Target, bacterial small ribosomal subunit protein uS15: MALEKEEKSQIINNYQLHETDTGSPEVQVALLTERINQLIEHLRVHIHDHHSRRGLLKLVGRRRRLLNYLQSKDRERYRKVINSLGLRR

Starting nanobody, numbered sequentially along the chain: QVQLQESGGGLVAAGGSLRLSCAASGNLDSFATLGWYRQAPGKERELVASIRPIGVTRYADSVKGRFTISRDNAKNTVYLAMASLKPEDTAVYYCAAREKGDVYYTYPGTLGTSYWGQGTQVTVSS

Structure prediction before any mutation:
Amino acid sequence: MALEKEEKSQIINNYQLHETDTGSPEVQVALLTERINQLIEHLRVHIHDHHSRRGLLKLVGRRRRLLNYLQSKDRERYRKVINSLGLRR
Amino acid sequence: QVQLQESGGGLVAAGGSLRLSCAASGNLDSFATLGWYRQAPGKERELVASIRPIGVTRYADSVKGRFTISRDNAKNTVYLAMASLKPEDTAVYYCAAREKGDVYYTYPGTLGTSYWGQGTQVTVSS
């Protein structure tokens, strides 16, 4: 499920390290988390949509790998991003 | 157990405004997402608006520009400000919350518990 332009911009503005940053682990994790949130909202009312369920699992795997990377590089940044995104370790 | 209590529904003329409130028994920061859904007679429940911990919002296309979701953490309350109401907005509106998932979140069947309020009726007359 792709993000709308406004949604993407809100997320980038909240997590970018500087004005031109669109590729940091925080930005990537935040964008994945919003795509995951939207899929979860969809699946709450469309519980038999197997295509969307498979997509959700793929995104969760991608986010997990980025978060593991961030945790190994900078634990404080990791903690801050998971708290702000509503995740638990 | 989290309890959600909606209020603010009622009858309003087309073009009018209402503000729905949803009081939560727990801290709003403990949720991954908070939102409003609605269900009109004979239709499936649909997402109206949702809000994330960092303040990112999402709206159904049919309400964009007319509805605003917000939250007040001090009061543990979520709001839906509805303006320019249309007869098509007539429905029961439900407050919903989803618990935070873990970093290793797996499959939707185990994704954080979802809580629903009992609903509040909004009726928009022509």

All structures and binding effects described here were computed, not measured.

## Trial 1: Ile54, Gly101, Tyr104

The variant with valine in place of Ile54, glutamine in place of Gly101 and leucine in place of Tyr104 was predicted to bind more strongly than the starting nanobody, and became the incumbent. In CDR2, Val54 still lay against target Asn14 and Tyr15 but gave up Ser84. In CDR3, Gln101 kept the backbone hydrogen bond to target Arg88, and Leu104 rested on target Arg89, whereas tyrosine had only grazed Arg64 and Asn68. Binder Pro53, Val56 and Leu111 gained contacts with target Leu85, Ile11 and Leu43, respectively. Added nonpolar contact may explain the gain, though no single mutation could be credited.

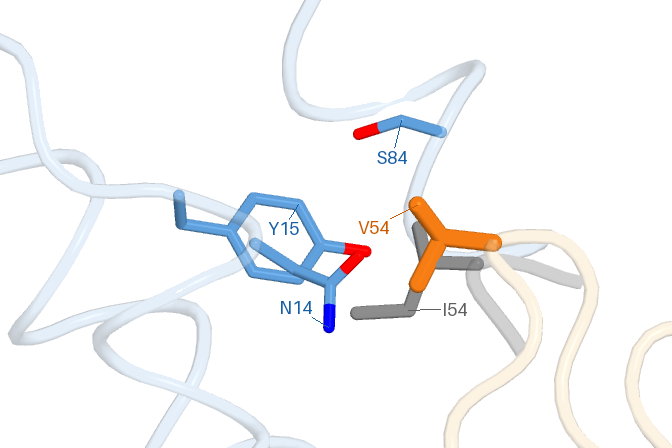
Valine (new, orange) in place of Ile54 (old, gray), with target Asn14, Tyr15 and Ser84 (blue). Each close-up shows one of several predicted models, with close polar atoms joined by dashes; a bond that most other predictions lack is treated as absent in the text.

## Trial 2: Arg58

With serine in place of Arg58, the nanobody was expected to bind far worse than the incumbent. This CDR2 arginine had lain against target Gln38 and formed a salt bridge with Glu41. The variant could not be placed reliably on the target, plausibly because serine lacks both the reach and the charge for that bridge.

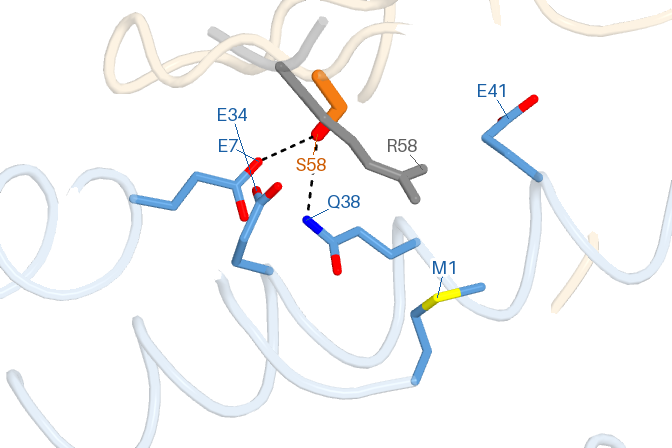
Serine in place of Arg58, with target Glu34, Gln38 and Glu41.

## Trial 3: Arg52

Carrying lysine in place of Arg52, the binder formed a far weaker predicted interaction than the incumbent. From CDR2, arginine had bridged target Glu34 and Glu41 while touching Asn37. No dependable binding arrangement emerged for lysine, suggesting that charge alone was insufficient: its single amine may not span two carboxylates as a broad guanidinium group can.

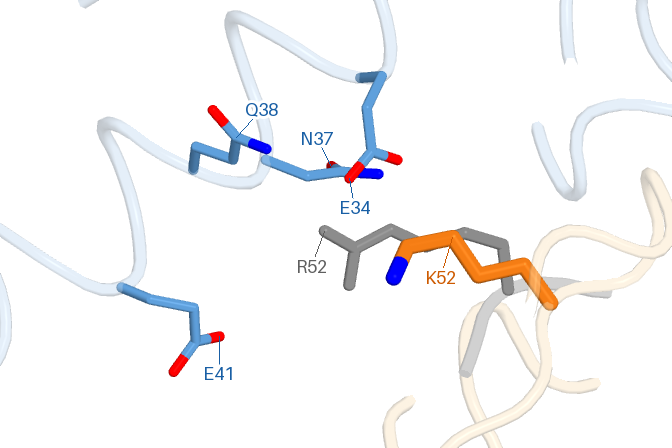
Lysine in place of Arg52, with target Glu34, Asn37 and Glu41.

## Trial 4: Ser50

When glycine in place of Ser50 was modeled, the complex was destabilized relative to the incumbent. The CDR2 serine's hydrogen bond to target Glu41 disappeared, and binder Arg52 lost contact with target Asn37. A new hydrogen bond from framework Tyr37 to target Arg44 apparently did not make up for the missing hydroxyl.

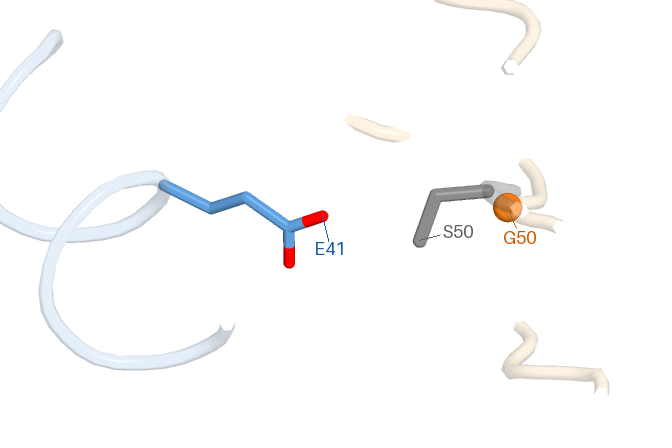
Glycine in place of Ser50, with target Glu41.

## Trial 5: Arg52, Gln101, Thr110

Against the incumbent, tyrosine in place of Arg52, tryptophan in place of Gln101 and phenylalanine in place of Thr110 lost heavily on predicted binding. Binder Gln101 had made a backbone bond to target Arg88, and its CDR3 neighbor Thr110 had brushed target Ile40 and Leu56. The variant's contacts were too uncertain to read. Removing the Arg52 salt bridges was a likely cause, although the bulky CDR3 rings may have contributed.

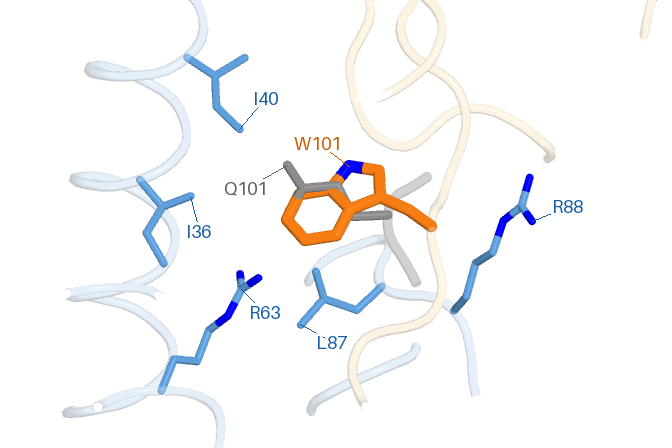
Tryptophan in place of Gln101, with target Ile40, Leu87 and Arg88.

## Trial 6: Arg52, Val54, Gln101

After asparagine was put in place of Arg52, tyrosine in place of Val54 and methionine in place of Gln101, computed affinity was far below the incumbent's. No trustworthy complex resulted. Short, neutral asparagine presumably could not replace the bridges to target Glu34 and Glu41, and tyrosine might have crowded target Asn14 and Tyr15, but the effects were not separable.

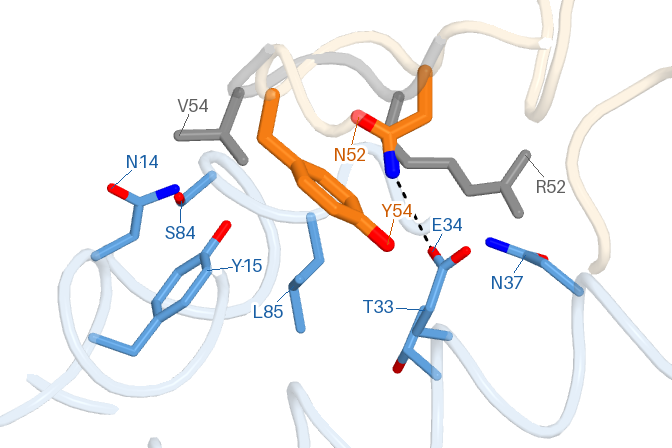
Tyrosine in place of Val54 and asparagine in place of Arg52, with target Asn14, Tyr15, Glu34 and Asn37.

## Trial 7: Ser50

The variant with phenylalanine in place of Ser50 was predicted to bind far more weakly than the incumbent, and its position on the target was unresolved. Like glycine, phenylalanine offered no hydroxyl to target Glu41. The larger penalty suggested that its ring also crowded this polar site.

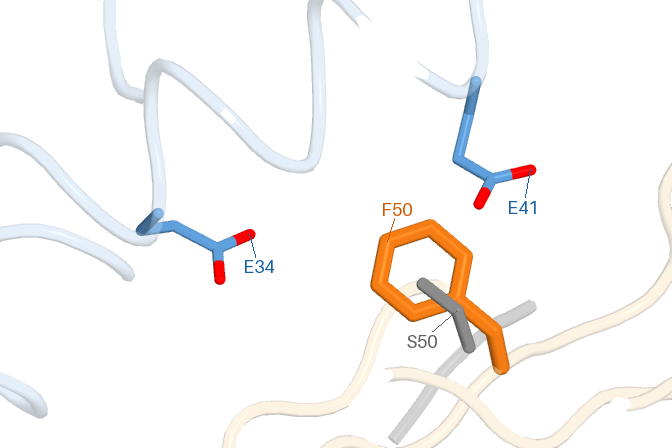
Phenylalanine in place of Ser50, with target Glu34 and Glu41.

## Trial 8: Val56, Glu99, Leu104

With alanine in place of Val56, glutamine in place of Glu99 and lysine in place of Leu104, the nanobody was expected to bind far worse than the incumbent. Ala56 lost valine's contacts with target Gln10 and Ile11, while binder Pro53 left target Leu85 and binder Val54 left target Asn14 and Tyr15. In CDR3, Lys104 only skimmed target Arg64 and Arg89, and position 99 made no lasting contact before or after. The loss of close nonpolar fit in both loops was a plausible cause.

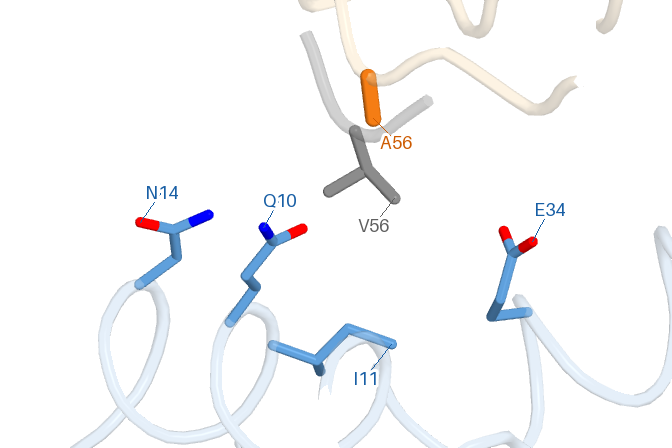
Alanine in place of Val56, with target Gln10, Ile11 and Asn14.

## Trial 9: Gly112

Carrying glutamine in place of Gly112, the binder formed a weaker predicted interaction than the incumbent. The CDR3 glycine had grazed target Arg44, whereas glutamine found no steady partner. Binder Gln101 gained contacts with target Asn37 and Leu87, and binder Tyr105 with target Val60, while binder Pro53 lost target Leu85. These mixed changes did not explain the result.

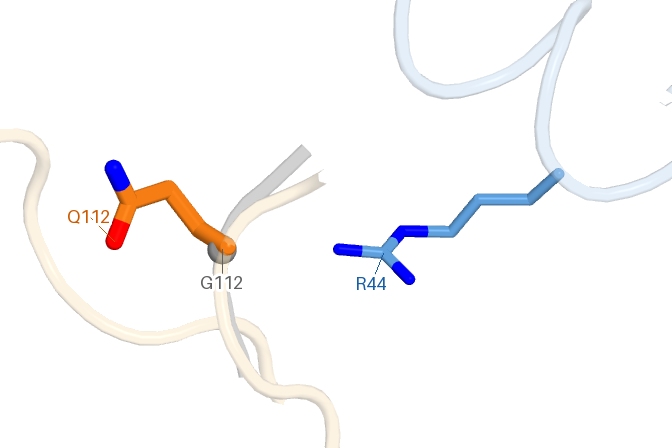
Glutamine in place of Gly112, with target Arg44.

## Trial 10: Pro53, Leu104, Leu111

When aspartate in place of Pro53, phenylalanine in place of Leu104 and arginine in place of Leu111 were modeled, the complex was greatly destabilized relative to the incumbent and had no reliable geometry. Binder Pro53 and Leu104 had touched target Leu85 and Arg89, respectively. Binder Leu111 had nestled against target Ile40 and Leu43, with a backbone hydrogen bond to Arg44. Putting charges at two hydrophobic contacts probably hurt, though no mutation was isolated.

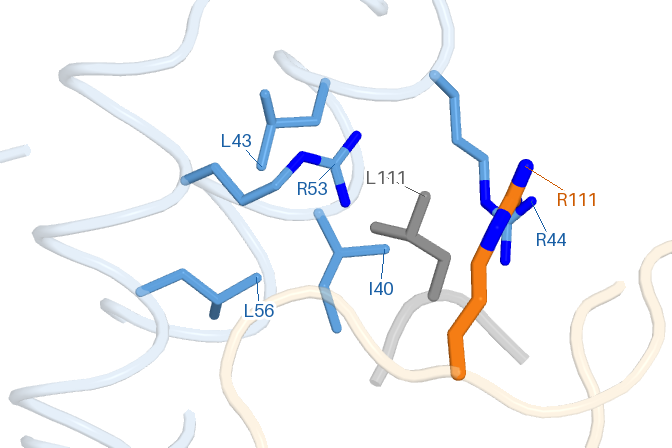
Arginine in place of Leu111, overlaid on the earlier design's pose, with target Ile40, Leu43 and Arg44.

## Trial 11: Val103

Against the incumbent, alanine in place of Val103 won on predicted binding and was carried forward. Valine had contacted target Leu67, Leu87, Arg88 and Arg89; alanine sat against Ile82 and Leu87 and kept the backbone bond to Arg88. Binder Leu104 took up target Leu67, although binder Pro53 lost target Leu85. The smaller side chain may have let this stretch of CDR3 settle more snugly.

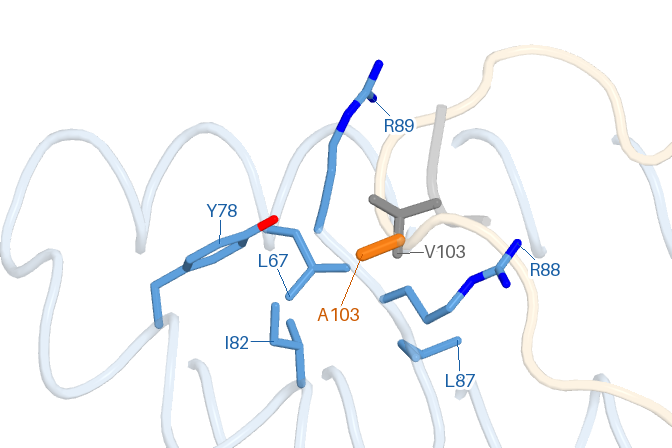
Alanine in place of Val103, with target Leu67, Ile82, Leu87 and Arg88.

## Trial 12: Ser114

After tryptophan was put in place of Ser114, computed affinity was higher, and this variant became the incumbent. The CDR3 serine had hydrogen-bonded to target Arg44, while tryptophan lay against both Ile40 and Arg44. A broad indole suits aliphatic and arginine side chains alike, and the surface it covered probably outweighed the lost bond.

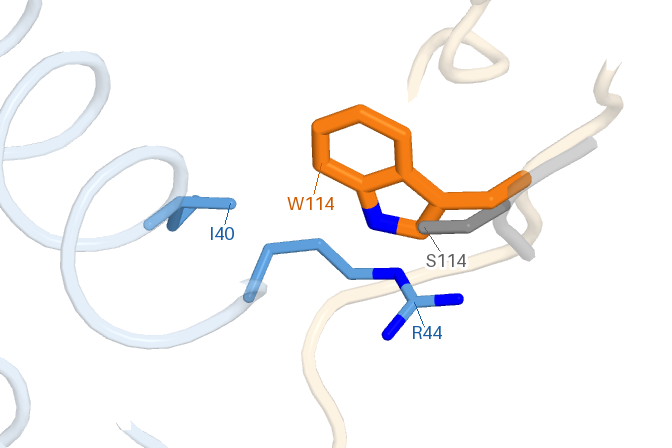
Tryptophan in place of Ser114, with target Ile40 and Arg44.

## Trial 13: Arg52, Arg58, Leu111

The variant with lysine in place of Arg52, glutamine in place of Arg58 and threonine in place of Leu111 was predicted to bind far more weakly than the incumbent. It found no convincing placement. Both arginines that bridged target Glu41 were gone, as was the leucine against target Leu43 and Arg44. The lysine mutation had been very damaging alone, so little could be concluded about the others.

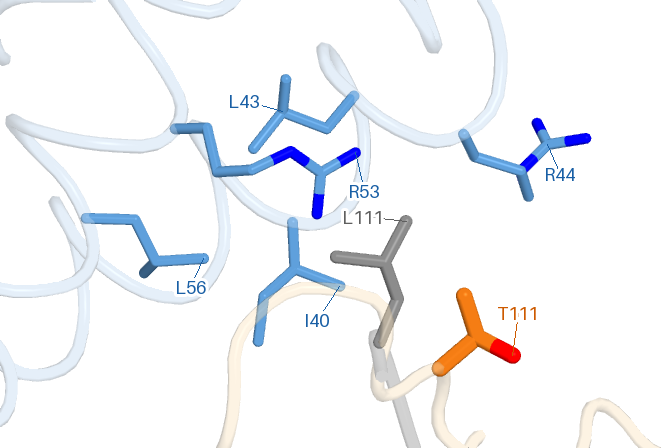
Threonine in place of Leu111, with target Ile40, Leu43 and Arg44.

## Trial 14: Ala96

With threonine in place of Ala96, the nanobody was expected to bind about equally well, and the incumbent stayed. Neither residue, at the base of CDR3, engaged the target steadily, which may explain the tolerance. Binder Tyr37 gained a hydrogen bond to the backbone of target Glu41, and binder Leu104 reached target Arg64, without evident benefit.

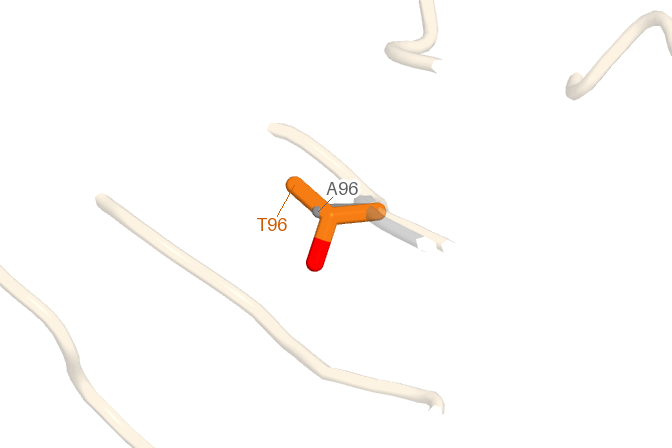
Threonine in place of Ala96, with no target residue near enough to draw.

## Trial 15: Tyr105

Carrying aspartate in place of Tyr105, the binder formed a predicted interaction roughly matching that of the incumbent, which was retained. Both residues merely brushed target Val60, suggesting a peripheral CDR3 position. Binder Leu104 gained contact with target Arg64, including a backbone hydrogen bond, to no clear effect.

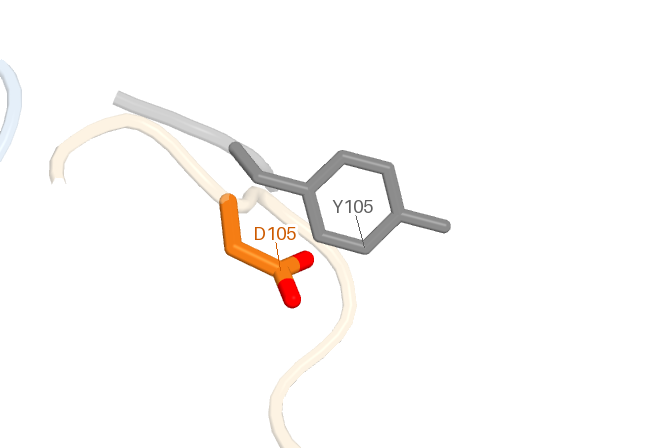
Aspartate in place of Tyr105, with no target residue near enough to draw.

## Trial 16: Thr106

When glycine in place of Thr106 was modeled, the stability of the complex was essentially unaffected, and the incumbent stood. The CDR3 threonine had grazed target Arg64, and glycine lightly touched Val60 and Arg64, so the side chain probably contributed little. Binder Leu104 added a backbone bond to target Arg64, and binder Pro108 met target Leu56 and Val60, without net gain.

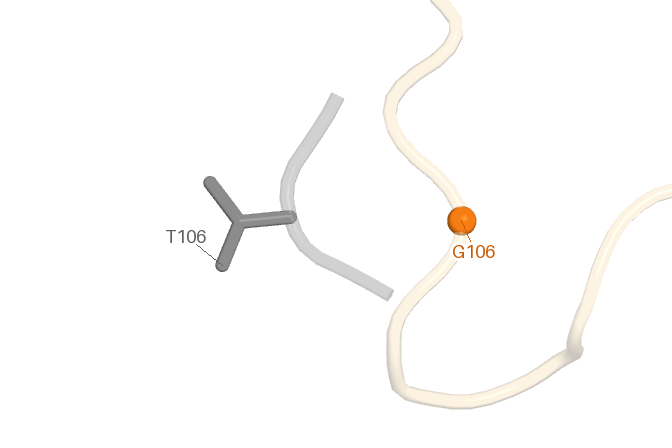
Glycine in place of Thr106, with the old binder overlaid on the new pose and no target residue near enough to draw.

## Trial 17: Pro53, Thr57, Ala103

Against the incumbent, serine in place of Pro53, histidine in place of Thr57 and tyrosine in place of Ala103 lost heavily on predicted binding. Tyr103 kept the backbone bond to target Arg88, hydrogen-bonded to Tyr78 and spread over Arg64, Leu67 and Arg89, but left Ile82 and Leu87. Ser53 only grazed target Leu85, where the incumbent's proline had rested, and His57 lost a backbone bond to target Gln10.

Binder Val54 also left target Asn14 and Tyr15, and framework Leu47 left target Glu41. These losses seemingly outweighed the gains, which included a salt bridge from binder Arg58 to target Glu7, but no one mutation could be blamed.

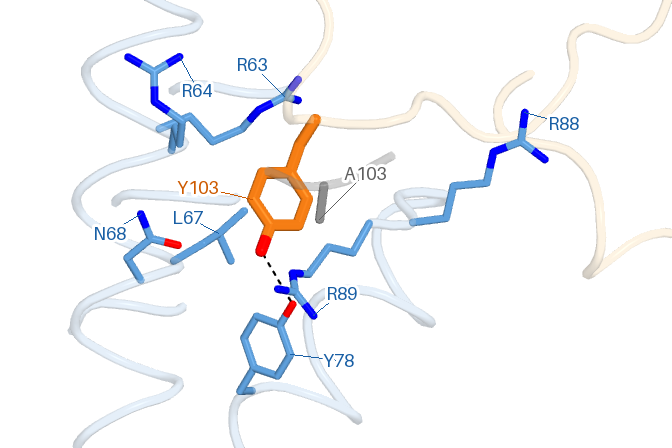
Tyrosine in place of Ala103, with target Arg64, Leu67, Tyr78 and Arg88.

## Final design

The best design was that of trial 12, predicted to bind far better than the start. It carried Val54, Gln101 and Leu104 from trial 1, Ala103 from trial 11, and Trp114.

Final sequence: QVQLQESGGGLVAAGGSLRLSCAASGNLDSFATLGWYRQAPGKERELVASIRPVGVTRYADSVKGRFTISRDNAKNTVYLAMASLKPEDTAVYYCAAREKQDALYTYPGTLGTWYWGQGTQVTVSS

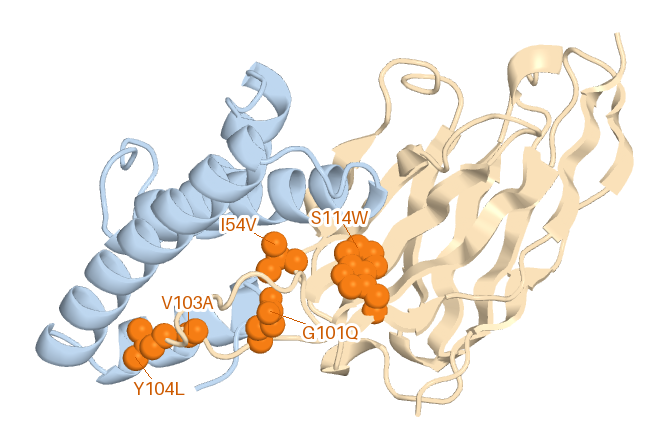
The final complex, with the target pale blue, the binder pale orange and side chains that differ from the start as orange spheres.

The predictions favored a polar core in CDR2: arginine at 52 facing target Glu34 and Glu41, with arginine at 58 and a small hydroxyl at 50 also engaging Glu41. Beside it, they favored keeping compact nonpolar residues at binder positions 53, 54 and 56 against target Leu85, Tyr15 and Ile11, although that evidence came from combined mutations.

In CDR3, they favored backbone pairing of positions 101 and 103 with target Arg88, a small side chain at 103, and tryptophan at 114 over target Ile40 and Arg44. Leucines at binder positions 104 and 111 appeared suitable but were never varied alone, while 96, 105 and 106 each tolerated the one mutation tried. The predictions argued against replacing either CDR2 arginine, even with lysine at 52, against glycine or a bulky ring at 50, against glutamine at 112, and against combinations that loosened the nonpolar contacts of CDR2.